Researcher: The target is the sulfur carrier protein ThiS from Burkholderiales: MSRNANLTTPAPARSATAAPTGDARRNIRFNGEAMQTAAPTLQALLDARGLDPTRQAFVCAVNGTFVPRTRWAGQVLAADDCVDIITPVVGG

The starting antibody Fv, numbered sequentially along each chain, is: VH: QVQLVQSGAEVKKPGASVKVSCKAFGYTSTDYMMHWVRQAPGQGLEWVGWIIFAVGIANYAQKFQGRVTMTRDTSISTAYMELSRLRSDDTAVYYCARNNPPDLTRFIWGQGTMVTVSS VL: DIQMTQSPSSVSASVGDRVTIACRASESITKYLNWYQQRPGKAPQLLIYAASSLESGVPSRFSGSGSGTDFTLTINSLQPEDFATYYCQQHLATRLTFGGGTKLEIK

A model of the two together, with the target as the first chain:
Amino acid sequence: MSRNANLTTPAPARSATAAPTGDARRNIRFNGEAMQTAAPTLQALLDARGLDPTRQAFVCAVNGTFVPRTRWAGQVLAADDCVDIITPVVGG
Amino acid sequence: QVQLVQSGAEVKKPGASVKVSCKAFGYTSTDYMMHWVRQAPGQGLEWVGWIIFAVGIANYAQKFQGRVTMTRDTSISTAYMELSRLRSDDTAVYYCARNNPPDLTRFIWGQGTMVTVSS
Amino acid sequence: DIQMTQSPSSVSASVGDRVTIACRASESITKYLNWYQQRPGKAPQLLIYAASSLESGVPSRFSGSGSGTDFTLTINSLQPEDFATYYCQQHLATRLTFGGGTKLEIK
């Protein structure tokens, strides 16, 4: 199904094939930039964006709060959540 | 309840370093960010950076990058902030602050550490 | 960074007055907004968290309102101990930012 027969520009910034059944798309902020996502959890968002902490170390915060890796799959994303991906600076 | 107690006041000469400690008392997890915030005399509050206590990863305000180091010792529930190559405009009260579980929207603050840099 | 603009920078008022202090965020912070009172020589003390929730032990004459970008701290029936500096603070992002402060002075 074509969204617009006269528009051939691919959708930017989304790698996930979140289906139209995911009309639960919501606005979030990702490192300060607005984006739409259907990802239900932080883990799903990271997967959709191809982010793997074993290839390049990073930590996550949601709404100013650190989320350890063991909690990524359980971290539900809500509208207007601020997701920060932080590359480490070793502090101790 | 959690309480943050900071090390005592310091007087330093320009070019020296200072290391301020912040010890947490009461129940605490290691999954929190400890923030450092400073306030120069007569001025507002300025964020310096944070450290994640569990993993020791830090993030600094650009202004302090290269001069600040944040560390922690989980065995004594203590965070540290070291500021090097001090200059007179580093004179300020330095505060530690963190979320106060169970409500992560509430912050608690240490009593502050006055650092005076005199020429 | 999320900029926090606080107004007024100072206000002169009398005991018994009603005082309103405004704080504006450069982008929506939903309700991740705290208000602090700071007396001279003391650490900031939390008054209001989550934009409108009163911290334990804070008198009911203090109230906060707003969501998104526009927030207000109100002090009803000002008391002598309320003459202090007030700061708003966002914590939606990990890089905390603060309003410039409002000094409340005796008229």

Modeller: Every structure and binding outcome here is computed rather than measured.

Researcher: What does heavy Met33Glu do?

Modeller: Computed binding goes down. The methionine rests against target Phe66, whereas the glutamate variant cannot be placed reliably. A charge probably suits that aromatic surface poorly, and the starting design remains the current lead.

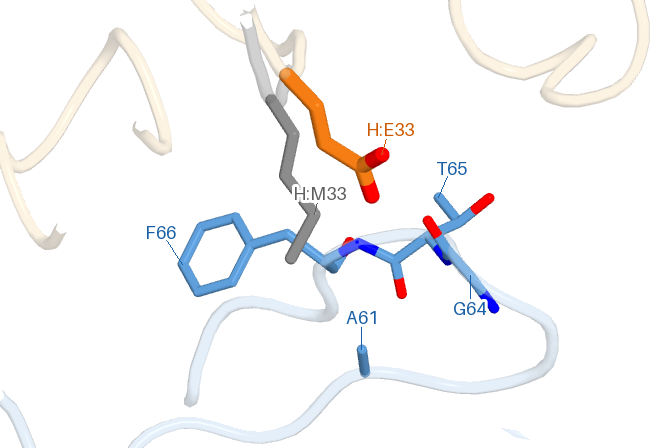
Heavy Met33Glu laid onto the earlier pose, with the old side chain gray, the new one orange, and target Ala61, Gly64, Thr65 and Phe66 blue. Dashes in these pictures mark polar contacts in a single prediction; only those that persist from model to model count as bonds in the text.

Researcher: And light Thr30Val together with light Ala93Thr?

Modeller: This variant is a better predicted binder and becomes the current lead. Before and after, light position 30 only grazes target Asp80, and light position 93 grazes target Gly64, Cys82 and Asp84. The pose shifts, however, and light Ser28 gains a backbone hydrogen bond to target Arg29. That may explain the gain, though neither substitution can be credited alone.

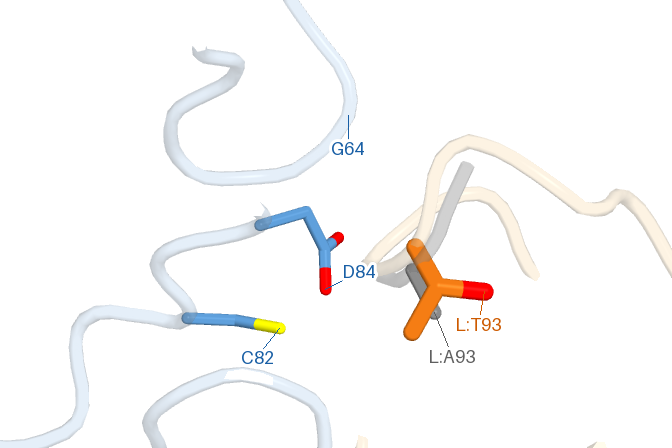
Light Ala93Thr beside target Gly64, Cys82 and Asp84.

Researcher: How does light Thr94Tyr fare?

Modeller: It is strongly disfavored by the calculation. Threonine sits against target Gly64, and with tyrosine no dependable pose emerges. Glycine lets a partner come close to the backbone, so there may be no room for a ring.

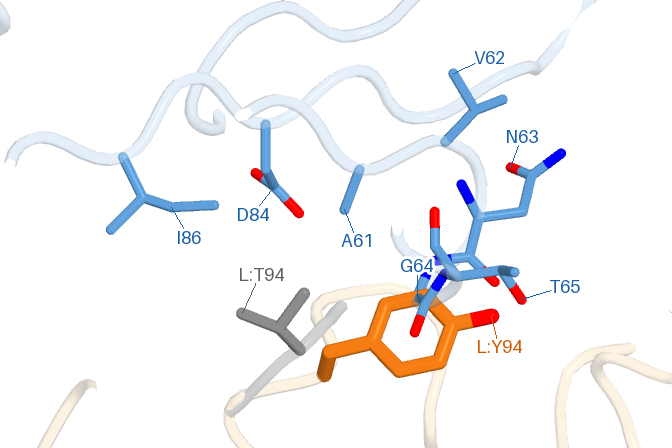
Light Thr94Tyr laid onto the earlier pose, near target Asn63, Gly64, Asp84 and Ile86.

Researcher: What about light Tyr32Thr?

Modeller: Computed binding is about the same, and the current lead keeps tyrosine. Tyrosine lies against target Asn63 and hydrogen-bonds to it, while threonine makes no lasting contact. Light Leu92 also loses its packing on that asparagine, but light Val30 settles against target Asp80, perhaps compensating.

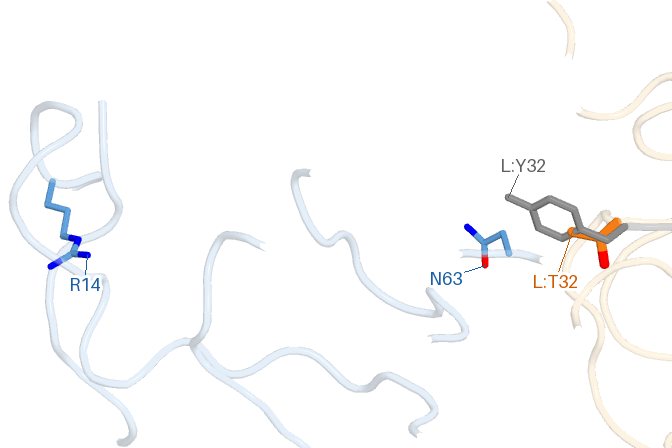
Light Tyr32Thr with target Arg14 and Asn63.

Researcher: And light Ser28Asn?

Modeller: The modelled interaction is essentially unchanged, so serine stays. The pose moves, but the hydrogen bond to target Arg29 survives, plausibly because it uses the backbone, which both residues share.

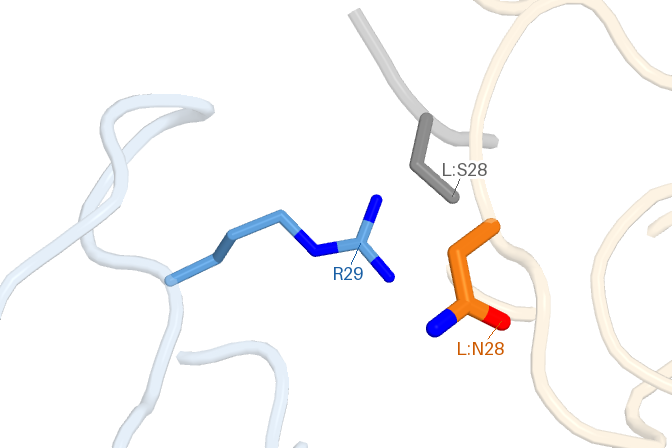
Light Ser28Asn beside target Arg29.

Researcher: What happens with heavy Ile57Arg?

Modeller: It is predicted to bind much more weakly. Isoleucine meets the nonpolar ring of target Pro88, and the arginine variant has no trustworthy placement. A long, charged side chain is probably a poor match for that patch.

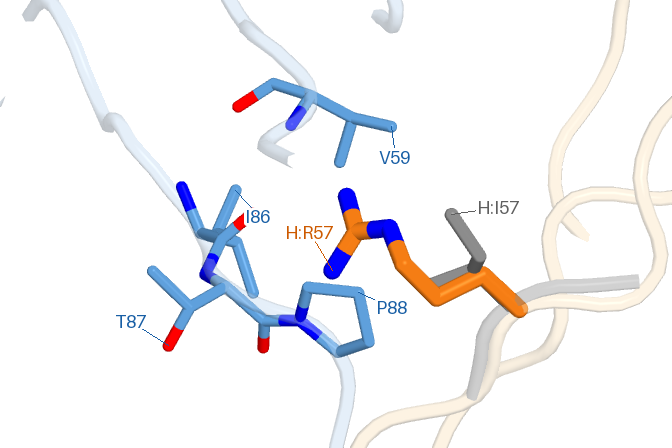
Heavy Ile57Arg laid onto the earlier pose, near target Val59, Ile86 and Pro88.

Researcher: What about heavy Val55Phe with light Glu27His?

Modeller: Computed binding goes down sharply, and the pose becomes uncertain. Heavy Val55 only brushes target Val59, while light Glu27 forms a salt bridge with target Arg29. Histidine lacks the negative charge for that pairing, and phenylalanine could crowd its neighbors, but the two effects cannot be separated.

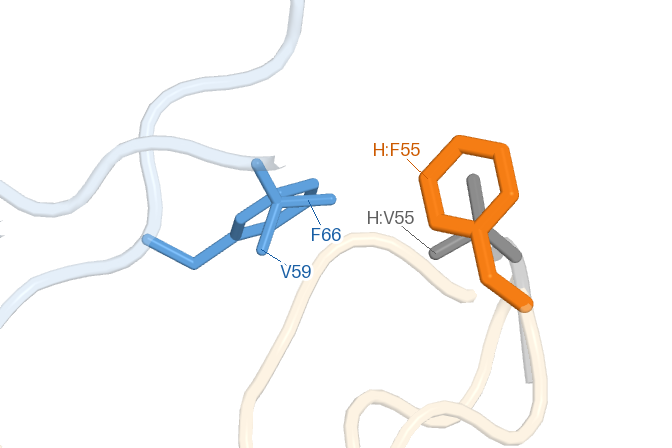
Heavy Val55Phe with target Val59 and Phe66.

Researcher: And light Leu92Thr with light Thr93Trp?

Modeller: That is a far poorer predicted binder, with no reliable pose. Light Leu92 nestles against target Asn63 and Cys82 and makes a backbone-to-backbone hydrogen bond with target Gly64, while light Thr93 makes only glancing contact. Shortening the first or enlarging the second could unseat this loop.

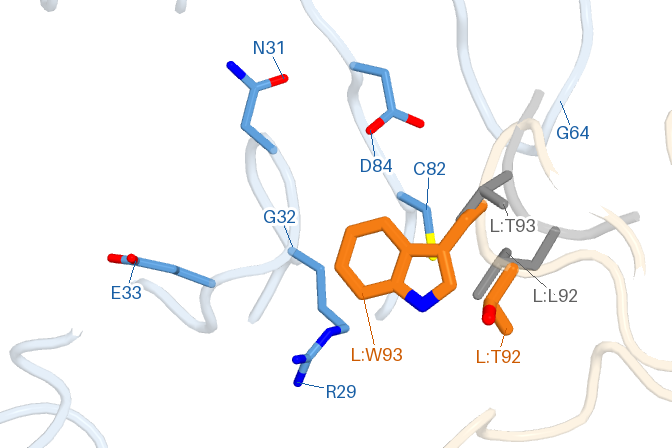
Light Leu92Thr and Thr93Trp near target Arg29, Gly64, Cys82 and Asp84.

Researcher: How does heavy Asn59Asp compare?

Modeller: It is favored by the calculation and joins the current lead. Asparagine skims target Ile86 and Val89, whereas aspartate holds no steady contact. The pose shifts, but the contacts do not explain the improvement.

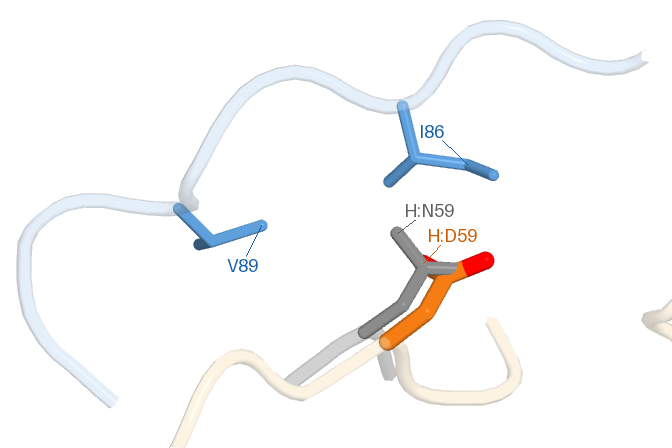
Heavy Asn59Asp with target Ile86 and Val89.

Researcher: What does light Tyr32Arg do?

Modeller: Predicted binding hardly moves, and tyrosine is retained. In a shifted pose, arginine still leans on target Asn63, but the hydrogen bond is gone, as is the packing of light Leu92 on that residue. Together with the threonine variant, this suggests the tyrosine's hydrogen bond is dispensable.

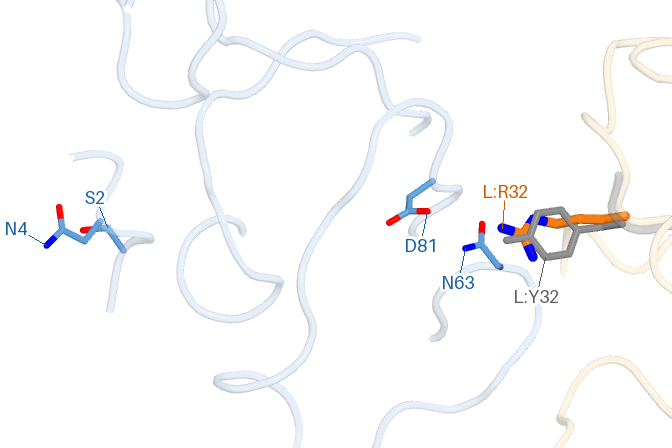
Light Tyr32Arg with target Ser2, Asn4, Asn63 and Asp81.

Researcher: And light His91Ser?

Modeller: The modelled interaction gets weaker. Both residues only graze target Asn63 and Gly64, so direct contacts give no explanation. Since the pose shifts, histidine may help support the shape of light CDR3.

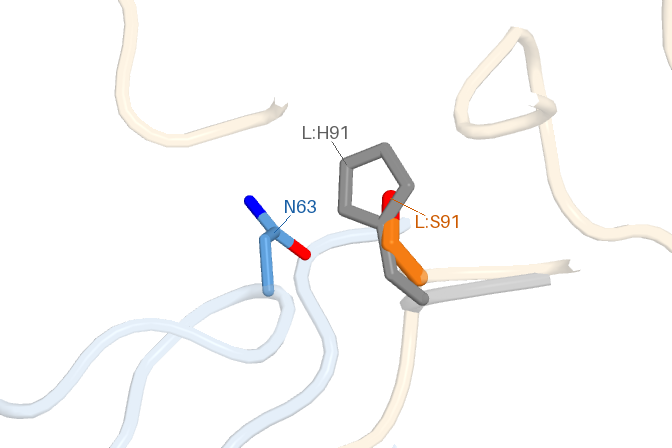
Light His91Ser beside target Asn63.

Researcher: What about heavy Pro102Gly?

Modeller: Computed binding goes down steeply, and the complex cannot be modelled with confidence. The proline has no persistent target contact, so the effect is probably indirect. Proline restricts the backbone, and glycine may leave heavy CDR3 too flexible.

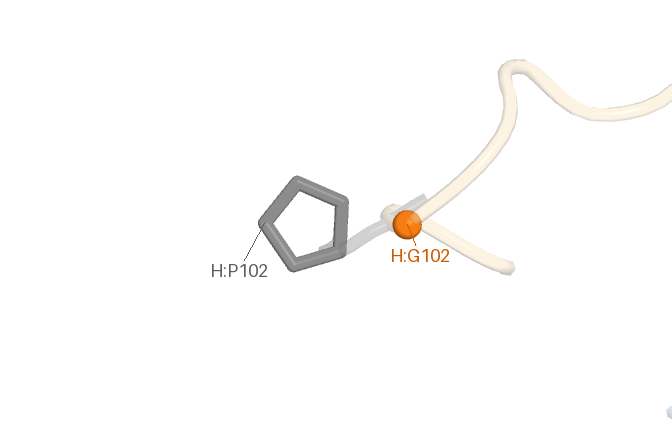
Heavy Pro102Gly, with no target residue close enough to be drawn.

Researcher: How does light Leu92Asp fare?

Modeller: It is predicted to bind far more weakly, with no convincing pose. Aspartate puts a charge where leucine's nonpolar side chain meets target Asn63 and Cys82. Although it could in principle keep the backbone bond to target Gly64, that bond may depend on the packing around it.

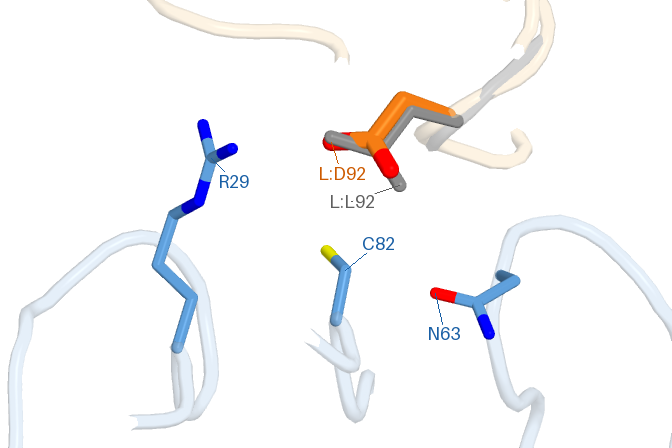
Light Leu92Asp laid onto the earlier pose, near target Arg29, Asn63 and Cys82.

Researcher: And heavy Asn99Val?

Modeller: The calculation has no clear preference, so the current lead stands. Asparagine makes marginal contact with target Thr65 and valine makes none that persists, so there seems little to lose.

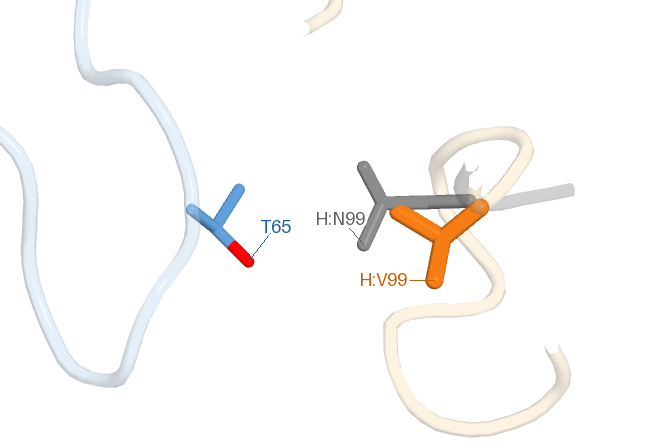
Heavy Asn99Val beside target Thr65.

Researcher: What happens with heavy Trp50Met plus light Lys31Leu?

Modeller: The pair gives a poorer predicted binder. Methionine keeps tryptophan's contact with target Ile86, and leucine reaches target Pro10, where lysine had no stable partner. As the pose shifts, light Thr94 gains packing and a backbone hydrogen bond with target Asp84. However, heavy Asp31 comes away from target Phe66 and Pro68, and light Ser28 loses its bond to target Arg29. The losses apparently outweigh the gains, and either substitution could be responsible.

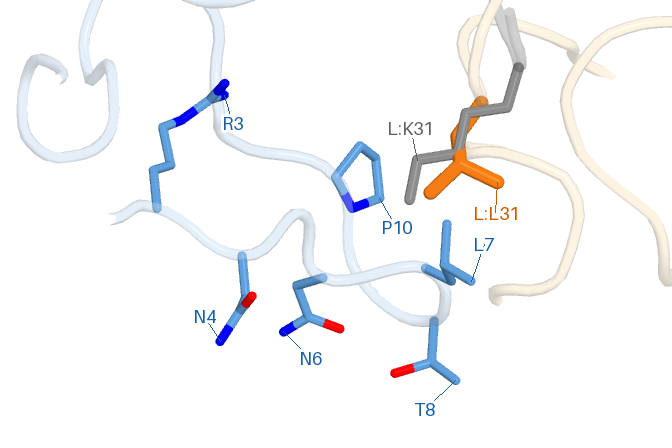
Light Lys31Leu near target Leu7, Thr8 and Pro10.

Researcher: What about light Ser28Asp?

Modeller: The modelled interaction gets much weaker. An acid near target Arg29 might look attractive, and the backbone hydrogen bond to it persists, yet heavy Asp31 loses its packing on target Phe66 and Pro68. That distant loss may contribute, but the local contacts do not explain the drop.

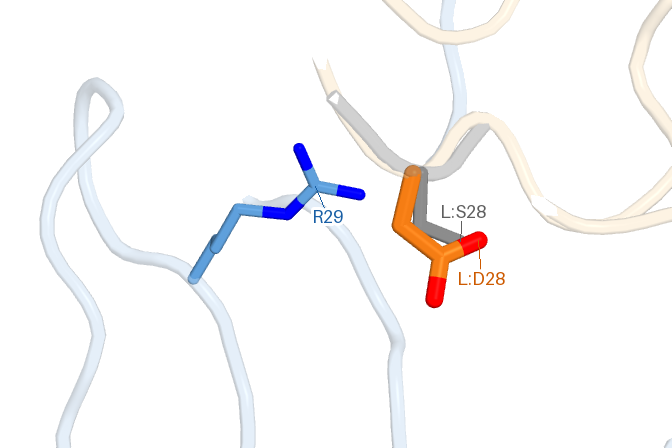
Light Ser28Asp beside target Arg29.

Researcher: And heavy Asn99Arg?

Modeller: It is predicted to bind much more tightly and becomes the current lead. Where asparagine only brushes target Thr65, arginine hydrogen-bonds to it, lies against target Gly64 and hydrogen-bonds to that glycine's backbone. Its length and multiple donor groups probably let it engage a loop that asparagine and valine are too short to hold.

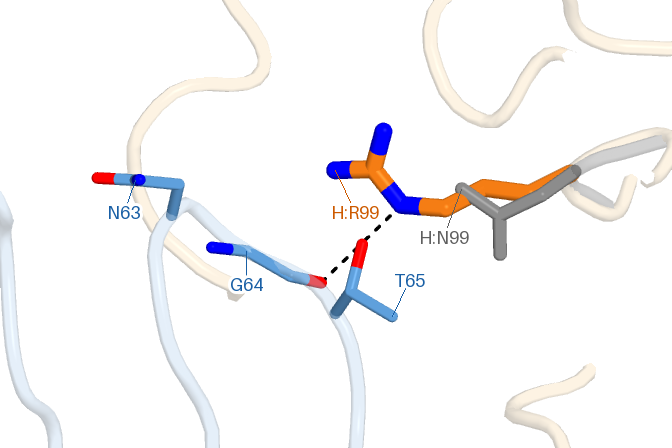
Heavy Asn99Arg with target Asn63, Gly64 and Thr65.

Researcher: Which variant ranks highest overall?

Modeller: The one carrying light Thr30Val, light Ala93Thr, heavy Asn59Asp and heavy Asn99Arg. It is a far better predicted binder than the start, with a confidently modelled interface. Its sequence is: VH: QVQLVQSGAEVKKPGASVKVSCKAFGYTSTDYMMHWVRQAPGQGLEWVGWIIFAVGIADYAQKFQGRVTMTRDTSISTAYMELSRLRSDDTAVYYCARRNPPDLTRFIWGQGTMVTVSS VL: DIQMTQSPSSVSASVGDRVTIACRASESIVKYLNWYQQRPGKAPQLLIYAASSLESGVPSRFSGSGSGTDFTLTINSLQPEDFATYYCQQHLTTRLTFGGGTKLEIK

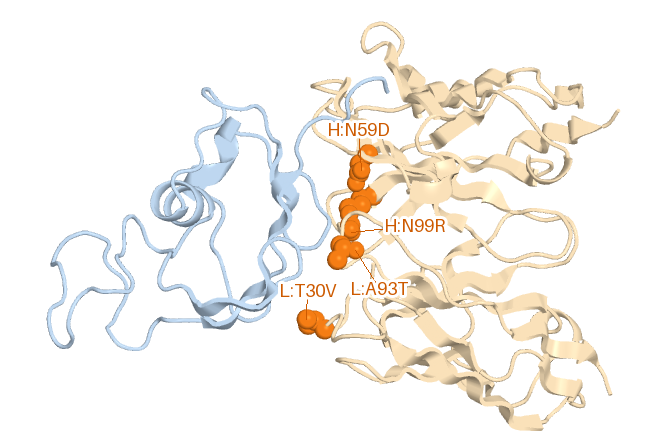
The whole final complex, with the target pale blue, the binder pale orange and the side chains that differ from the start as orange spheres.

Researcher: What does this target want from a binder?

Modeller: The predictions favor holding the target's Asn63 to Thr65 loop with both chains. That means a long hydrogen-bond donor at heavy position 99, a nonpolar leucine at light position 92 and a compact residue such as threonine at light position 94.

They also favor nonpolar packing from the heavy chain: Met33 and Ile52 on target Phe66, Trp50 on target Ile86, and Ile57 on target Val59 and Pro88. Heavy Asp31 adds contact with target Phe66 and Pro68, and heavy Tyr60 with target Val89. Target Arg29 takes a salt bridge from light Glu27 and a backbone hydrogen bond from light position 28, where neutral serine or asparagine serves.

Light position 32 tolerates quite different side chains, whereas heavy Pro102 and light His91 are best kept despite making little or no contact. The calculation disfavors charges such as glutamate at heavy 33, arginine at heavy 57 and aspartate at light 28 or 92, as well as a bulky ring at light 94.